# Fitting a helical minibinder to a calponin-homology domain

An exposed loop is a demanding thing to bind. Its polar side chains and backbone are already well served by water, so a binder has to replace the hydrogen bonds it displaces while finding enough nonpolar surface to bury. This site is such a loop, together with the helices on either side, in a calponin-homology (CH) domain-containing protein from Onchocercidae. All structures and binding effects described here are predicted, not measured.

Target sequence: MAEITELWRECVRWMIECGILDAKHRVAEADAEIGEFATILRDGVLLCLLCNRLCENCIDIKDLQQRPQMAQFLCCKNICEFLKACKNTFEMNSEDLFDPWDLYRLDDFGKVLRTLSKLSSSPVAKLSGIRFTFQFFIRTEK

Starting binder, 64 residues: NLSEEERKKIIEKMIDILVYILNKLEQMDERLEKNGGDPEVIKEVKMMIKIIIIMIEILEKMKN

Predicted structure:
């Protein structure tokens, strides 16, 4: 619990450094909660924009539904585009990728955060010129 | 004689309306399944969802 709390705040900071979130965004406030951060990610739009910030044009804008209005099909389609980019462009292993339901239904937001942590340290993401390193996050794996 | 930009804007508004309808149909499907609704009504709602998705896909192609 405490490690997930710290990881999500570092993830917010990373997204601010990437230019995906405004530094004044509600989720960057000291009293913000993890559920608020999870909620802004659920439609997959910010995640897809993040991929394009880390590697220009890795997701075709035509394949991104920019205004899904929380419609399940469209949000999950965006999330799938993000996961596809993680695997193909950022060369992440399938075992490091979350399932769309982990995000859209919030079935396992911790796994979403671990995927983002691994994305941030991938060789392609590091070459983007955005210098941010997540702190190490795992003390136990029981 | 609409400009390309005006045509794209109109198509985007049509897509926004269809996405709104899609969201409402998905919510209806979820409520019906949760509450043990009439299977024939659920079947019809799911068909409407499929049709709306197709319409959105067609409009996305026309926009581009």

The site runs from K62 to K77 of the target, with L64 to A71 spanning the loop. The binder presents two helices to it. Mutations always refer to the binder, and each candidate is compared with the parent sequence, meaning the best design so far.

## Candidate 1: E12G + V19I + E26D

These mutations are expected to hurt binding badly, and no reliable complex emerges. In the parent, V19 rests against target P68, Q69 and L74, while E26 hydrogen bonds to the backbone of target Q72 and F73. Aspartate may be too short to reach that backbone, and glycine at the peripheral position 12 could weaken helix 1, but the three effects cannot be separated.

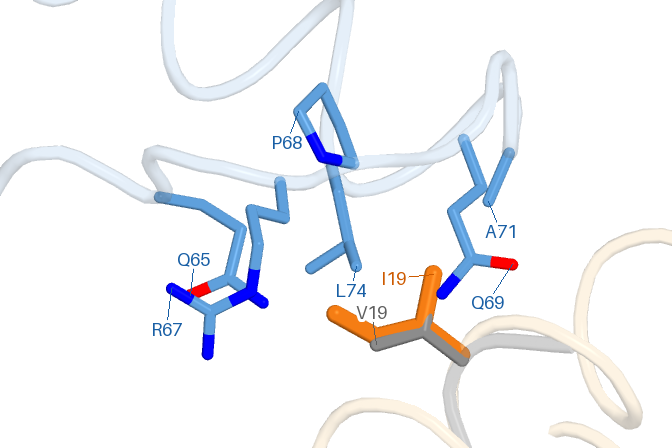
V19I overlaid on the parent pose near target P68, Q69 and L74, with the old side chain gray, the new one orange and target residues blue. In every panel, a dashed line is a polar contact in that particular model; some don't hold up in repeat predictions, and the text doesn't count them.

## Candidate 2: I15L + E60M + K63R

The predicted effect is strongly positive. E60 only grazed target Q65, whereas M60 lies against target D63, L64 and Q65. K63 had no persistent partner, but R63 hydrogen bonds to target Q65 and the backbone of target K62 and L64. L15, like I15, just brushes target Q65. Elsewhere, binder E12 gains a salt bridge to target R67, and V19 reaches target Q65.

Arginine's branched set of donors suits exposed carbonyls, and methionine removes a negative charge near target D63, so either could contribute. All three mutations enter the parent sequence.

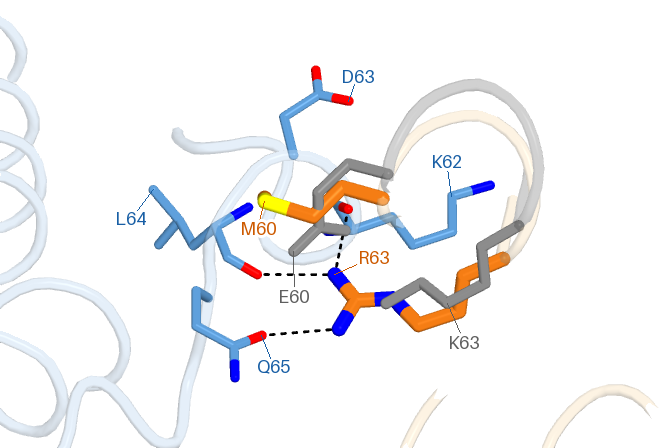
E60M and K63R beside target K62, D63, L64 and Q65.

## Candidate 3: V19I + R31Y + E57L

This combination is expected to enhance affinity. I19 keeps valine's partners, target Q65, P68, Q69 and L74, with a little more bulk. L57 settles against target F73, which E57 hardly reached, and leucine is the more natural neighbor for an aromatic ring. Position 31 stays clear of the target, and binder L22 loses touch with target L74.

Better packing is a plausible explanation, and all three mutations carry forward. Isoleucine at 19 is evidently acceptable here, which shifts suspicion in candidate 1 toward E12G or E26D.

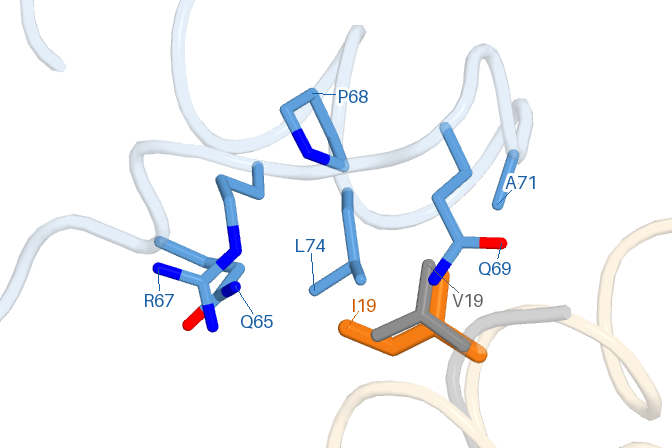
V19I among target Q65, P68, Q69 and L74.

## Candidate 4: Y20Q + I53V

Affinity is expected to drop sharply. Position 20 remains at the fringe of target Q69, and V53 still meets target F73. Binder D16 trades its backbone hydrogen bond to target Q69 for one to the side chain, while L57 gains contact with target K77 and N64 bonds to the backbone of target K62. Valine may cover the ring less well, but these contacts do not explain so large a loss.

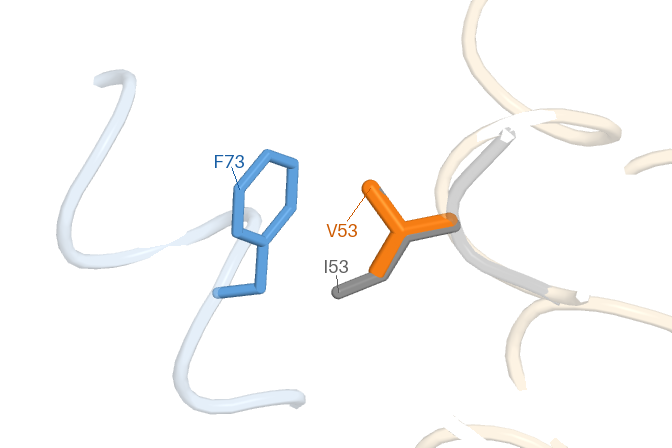
I53V next to target F73.

## Candidate 5: L22D + N64F

The predicted effect is strongly negative, leaving the binder without a dependable pose. L22 sat against target A71, and terminal N64 against target K62. A carboxylate is costly to bury beside alanine's methyl group, making L22D a reasonable suspect, although N64F is not tested alone.

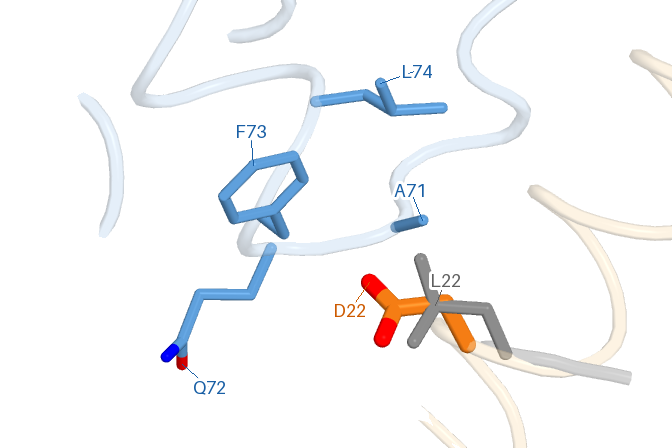
L22D overlaid on the parent pose near target A71, Q72, F73 and L74.

## Candidate 6: Y20S + N23Y

Together these are expected to help. N23 hydrogen bonded to the backbone of target Q69 and touched target A71. Y23 gives up that bond and lies across target M70 and A71, suggesting that nonpolar coverage can be worth more here than an exposed hydrogen bond. S20, like Y20, only skims target Q69.

Both mutations are kept. Since the tyrosine at 20 is dispensable in this setting, I53V looks somewhat more suspect in candidate 4.

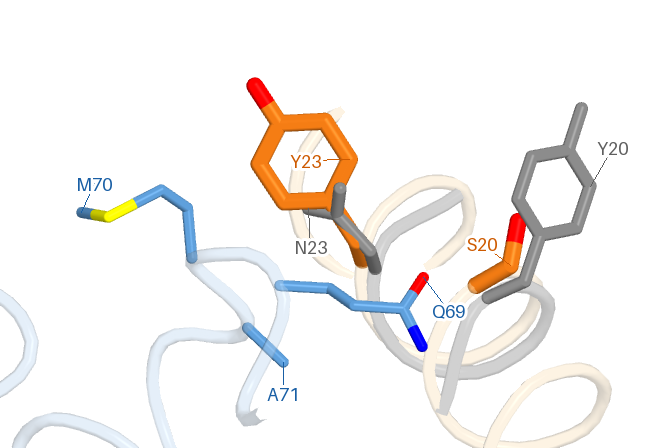
N23Y and Y20S alongside target Q69, M70 and A71.

## Candidate 7: I53M + R63K

This pair is expected to reduce affinity substantially. M53 maintains contact with target F73, and binder L22 now reaches that ring too. K63, however, loses arginine's hydrogen bonds to target Q65 and the target L64 backbone. As in the starting design, lysine finds no lasting partner, which suggests that the guanidinium's geometry matters beyond its charge. I53M may share the cost.

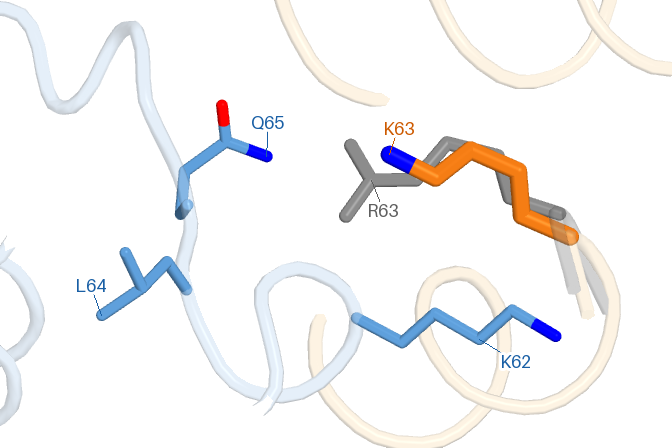
R63K near target K62, L64 and Q65.

## Candidate 8: E12D + L57Q

Binding is expected to suffer greatly, and the model cannot place the binder with confidence. E12 formed a salt bridge with target R67, and L57 lay against target F73. Aspartate keeps the charge but shortens its reach, while glutamine puts a polar amide beside the ring. Either could be responsible.

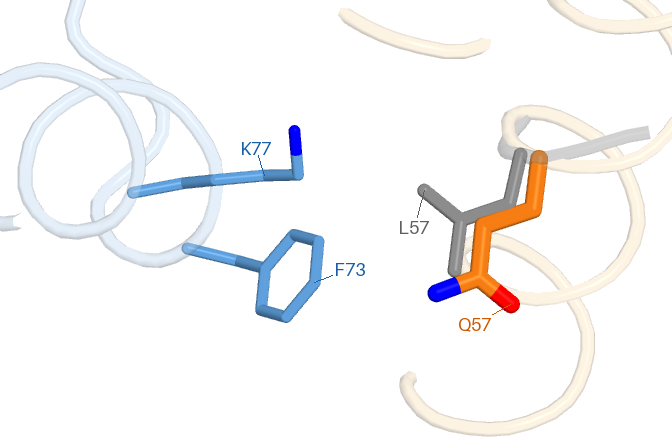
L57Q overlaid on the parent pose near target F73 and K77.

## Candidate 9: Y23S + I53Y + M60S

A large negative effect is predicted, with no trustworthy binding geometry. The serines remove most of the side chain that covered target M70 and A71 from position 23, and target Q65 from position 60. Tyrosine at 53 may also be too bulky for isoleucine's place beside target F73.

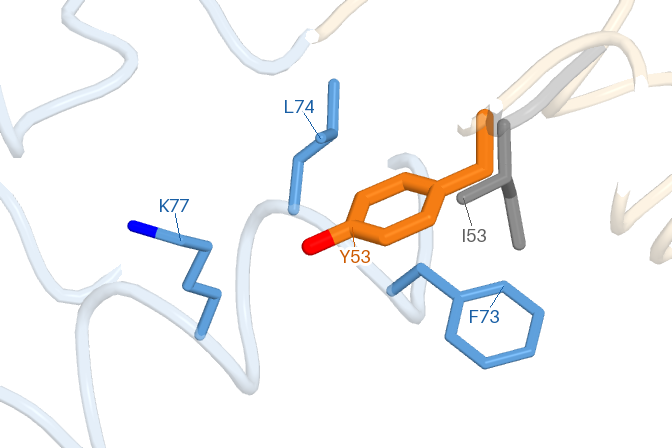
I53Y with target F73, L74 and K77.

## Candidate 10: D16N + S20R + E26Y

These changes are expected to hurt considerably, and the docking becomes uncertain. D16N removes the charge that paired with target R67, and S20R adds a positive charge near the same loop. E26Y replaces the carboxylate that bonded to the backbone of target Q72 and F73. Losing both acidic anchors is a plausible cause.

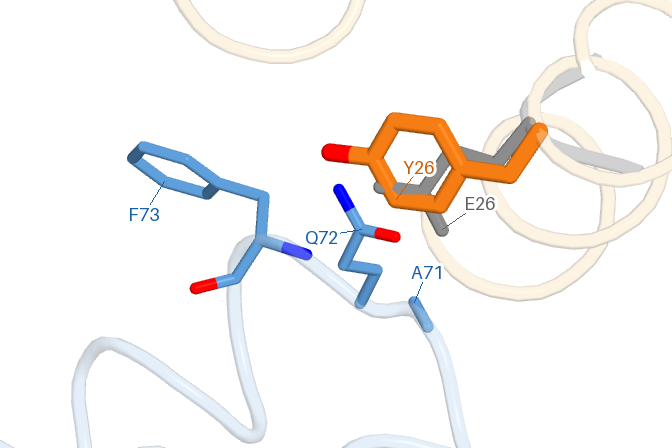
E26Y overlaid on the parent pose near target A71, Q72 and F73.

## Candidate 11: L22I + I56T + N64H

The expected result is a steep fall in affinity. I22 still touches target A71, but T56 only grazes target L74, where I56 was properly seated. H64 stays against target K62 without asparagine's backbone hydrogen bond. Weaker packing and the missing bond may both count, and isoleucine's different branching at 22 could add to the cost.

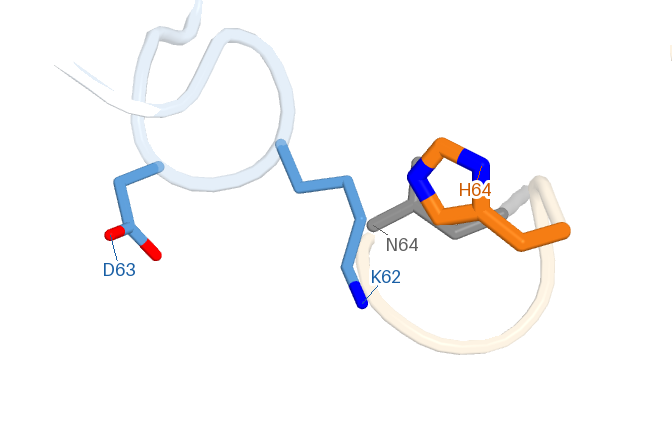
N64H beside target K62 and D63.

## Candidate 12: L15H + D16S + L22I

Here the predicted effect is severely negative, and no convincing complex forms. L15 made only glancing contact with target Q65 and Q69, and L22 rested on target A71. D16 supplied both a salt bridge to target R67 and a hydrogen bond to the target Q69 backbone. Short, neutral serine cannot do both jobs, making it the likeliest problem on chemical grounds.

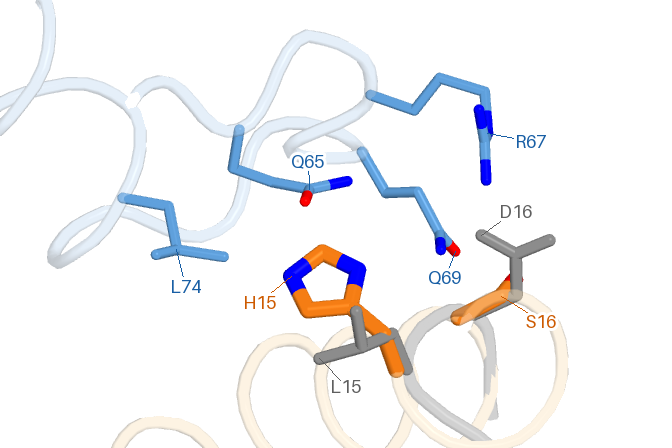
L15H and D16S overlaid on the parent pose near target Q65, R67, Q69 and L74.

## Candidate 13: L15I + E26Q + L57I

This set is expected to reduce affinity greatly, and the binder's placement is unresolved. Glutamine matches glutamate's length but is a weaker acceptor for the backbone NH groups of target Q72 and F73. These lie at the start of a helix, where negative charge is generally favorable. The isoleucines could also alter packing, at 57 against target F73 and at 15 near target Q65.

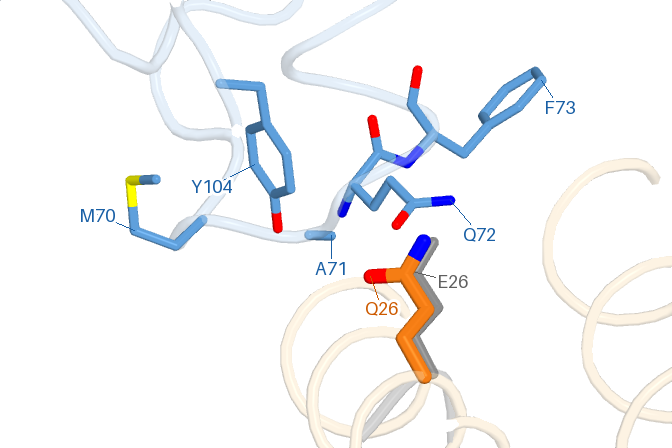
E26Q overlaid on the parent pose near target M70, A71, Q72, F73 and Y104.

## Candidate 14: I19A + L57E + R63G

The model expects these to hurt heavily and settles on no credible pose. Alanine withdraws most of the bulk that met target Q65, P68, Q69 and L74. Glutamate returns a charge beside target F73, and glycine removes the side chain that bonded to target L64 and Q65. The loss may well be cumulative.

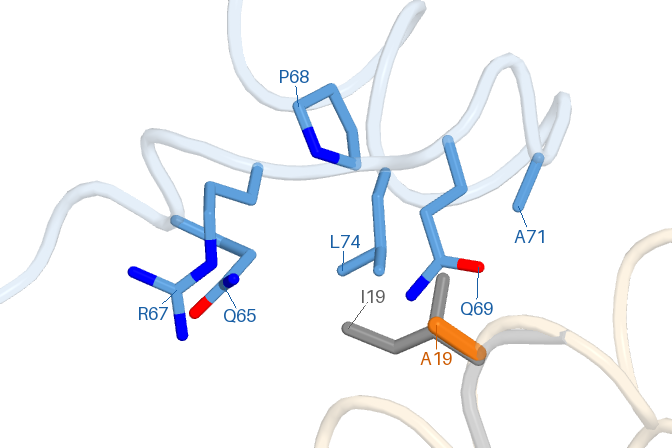
I19A overlaid on the parent pose near target Q65, P68, Q69 and L74.

## Candidate 15: E12R + D16R + I53V

Predicted affinity falls by a wide margin. Both salt bridges to target R67 disappear: R12 has no stable partner, and R16 retains only a hydrogen bond to the target Q69 backbone. V53 still touches target F73, but binder R63 loses its bonds to target L64 and Q65. Repulsion from target R67 is a natural explanation, though I53V also featured in candidate 4's decline.

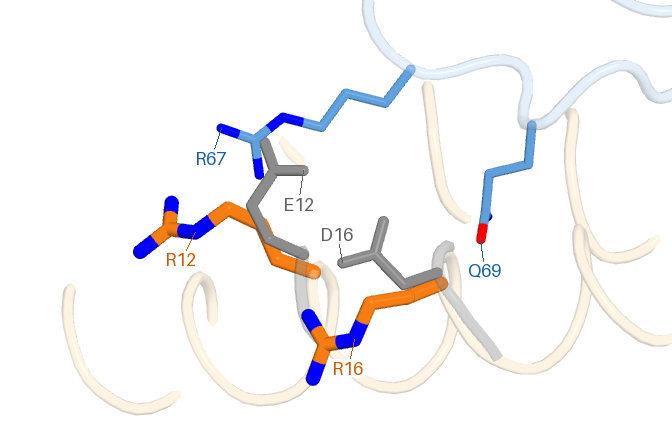
D16R and E12R near target R67 and Q69.

## Candidate 16: L22I + Y23M + N64Q

The effect on binding is predicted to be very negative, with the arrangement of the complex left in doubt. L22I changes the branching against target A71, Y23M replaces the flat ring over target M70 and A71 with a flexible chain, and N64Q lengthens the amide that bonded to target K62. Every candidate containing L22I fares poorly, but it always has company.

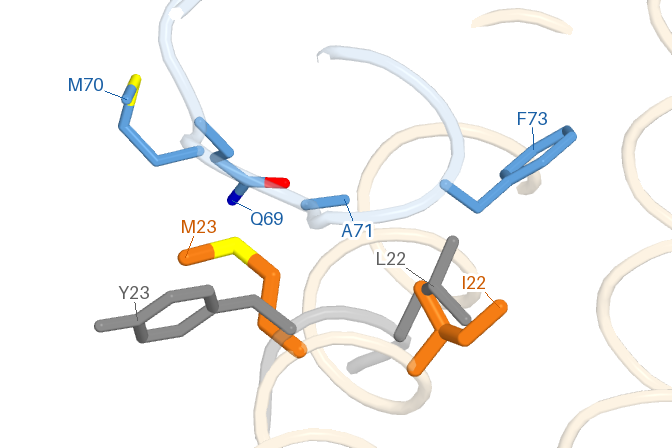
Y23M and L22I with target Q69, M70, A71 and F73.

## Candidate 17: I19V + M60F

These two are expected to hurt markedly. V19 keeps target P68, Q69 and L74 but loses target Q65. F60 touches target Q65 and newly reaches target L74, yet its binder neighbors lose ground: I56 leaves target L74, L57 leaves target F73, and R63 loses its bond to the target L64 backbone. Since valine at 19 worked in candidate 2, the rigid ring wedging helix 2 away is the more appealing inference.

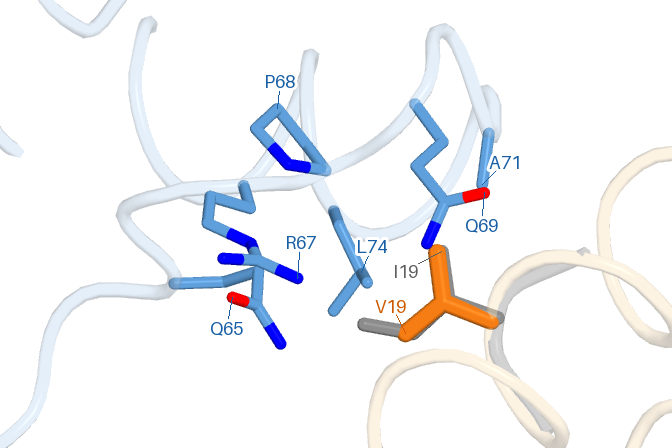
I19V among target Q65, P68, Q69 and L74.

## The resulting design

Candidate 6 is the best overall, with a confidently modelled interface and much better predicted binding than the start. It carries I15L + V19I + Y20S + N23Y + R31Y + E57L + E60M + K63R.

Final binder: NLSEEERKKIIEKMLDILISILYKLEQMDEYLEKNGGDPEVIKEVKMMIKIIIIMILILMKMRN

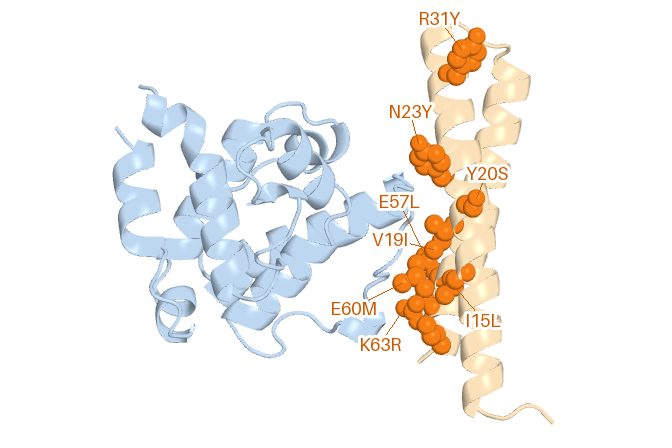
The whole final complex, with the target pale blue, the binder pale orange and side chains that differ from the start as orange spheres.

## What this target wants from a binder

Because mutations always came in groups, these preferences are inferred from patterns. On helix 1, the predictions favor acids at both ends of the contact strip: E12 and D16 for target R67, and E26 for the backbone of target Q72 and F73. Between them they favor nonpolar coverage, with I19 against target Q65, P68, Q69 and L74, L22 on target A71, and Y23 over target M70 and A71.

On helix 2, they favor medium-sized hydrophobic side chains: I53 and L57 for target F73, I56 for target L74, and flexible M60 for target Q65. At the binder's C-terminal end, R63 and N64 supply hydrogen bonds to target Q65 and the backbone of target L64 and K62. Binder positions 15, 20 and 31 contribute little direct contact.

The predictions argue against shortening, neutralizing or reversing the acids, putting small or polar residues at the packing positions, and placing aromatic rings at 53 or 60. Even conservative swaps such as R63K, I53V and L22I appear only in candidates with much weaker predicted binding, so side-chain shape and reach seem to matter as much as chemical class.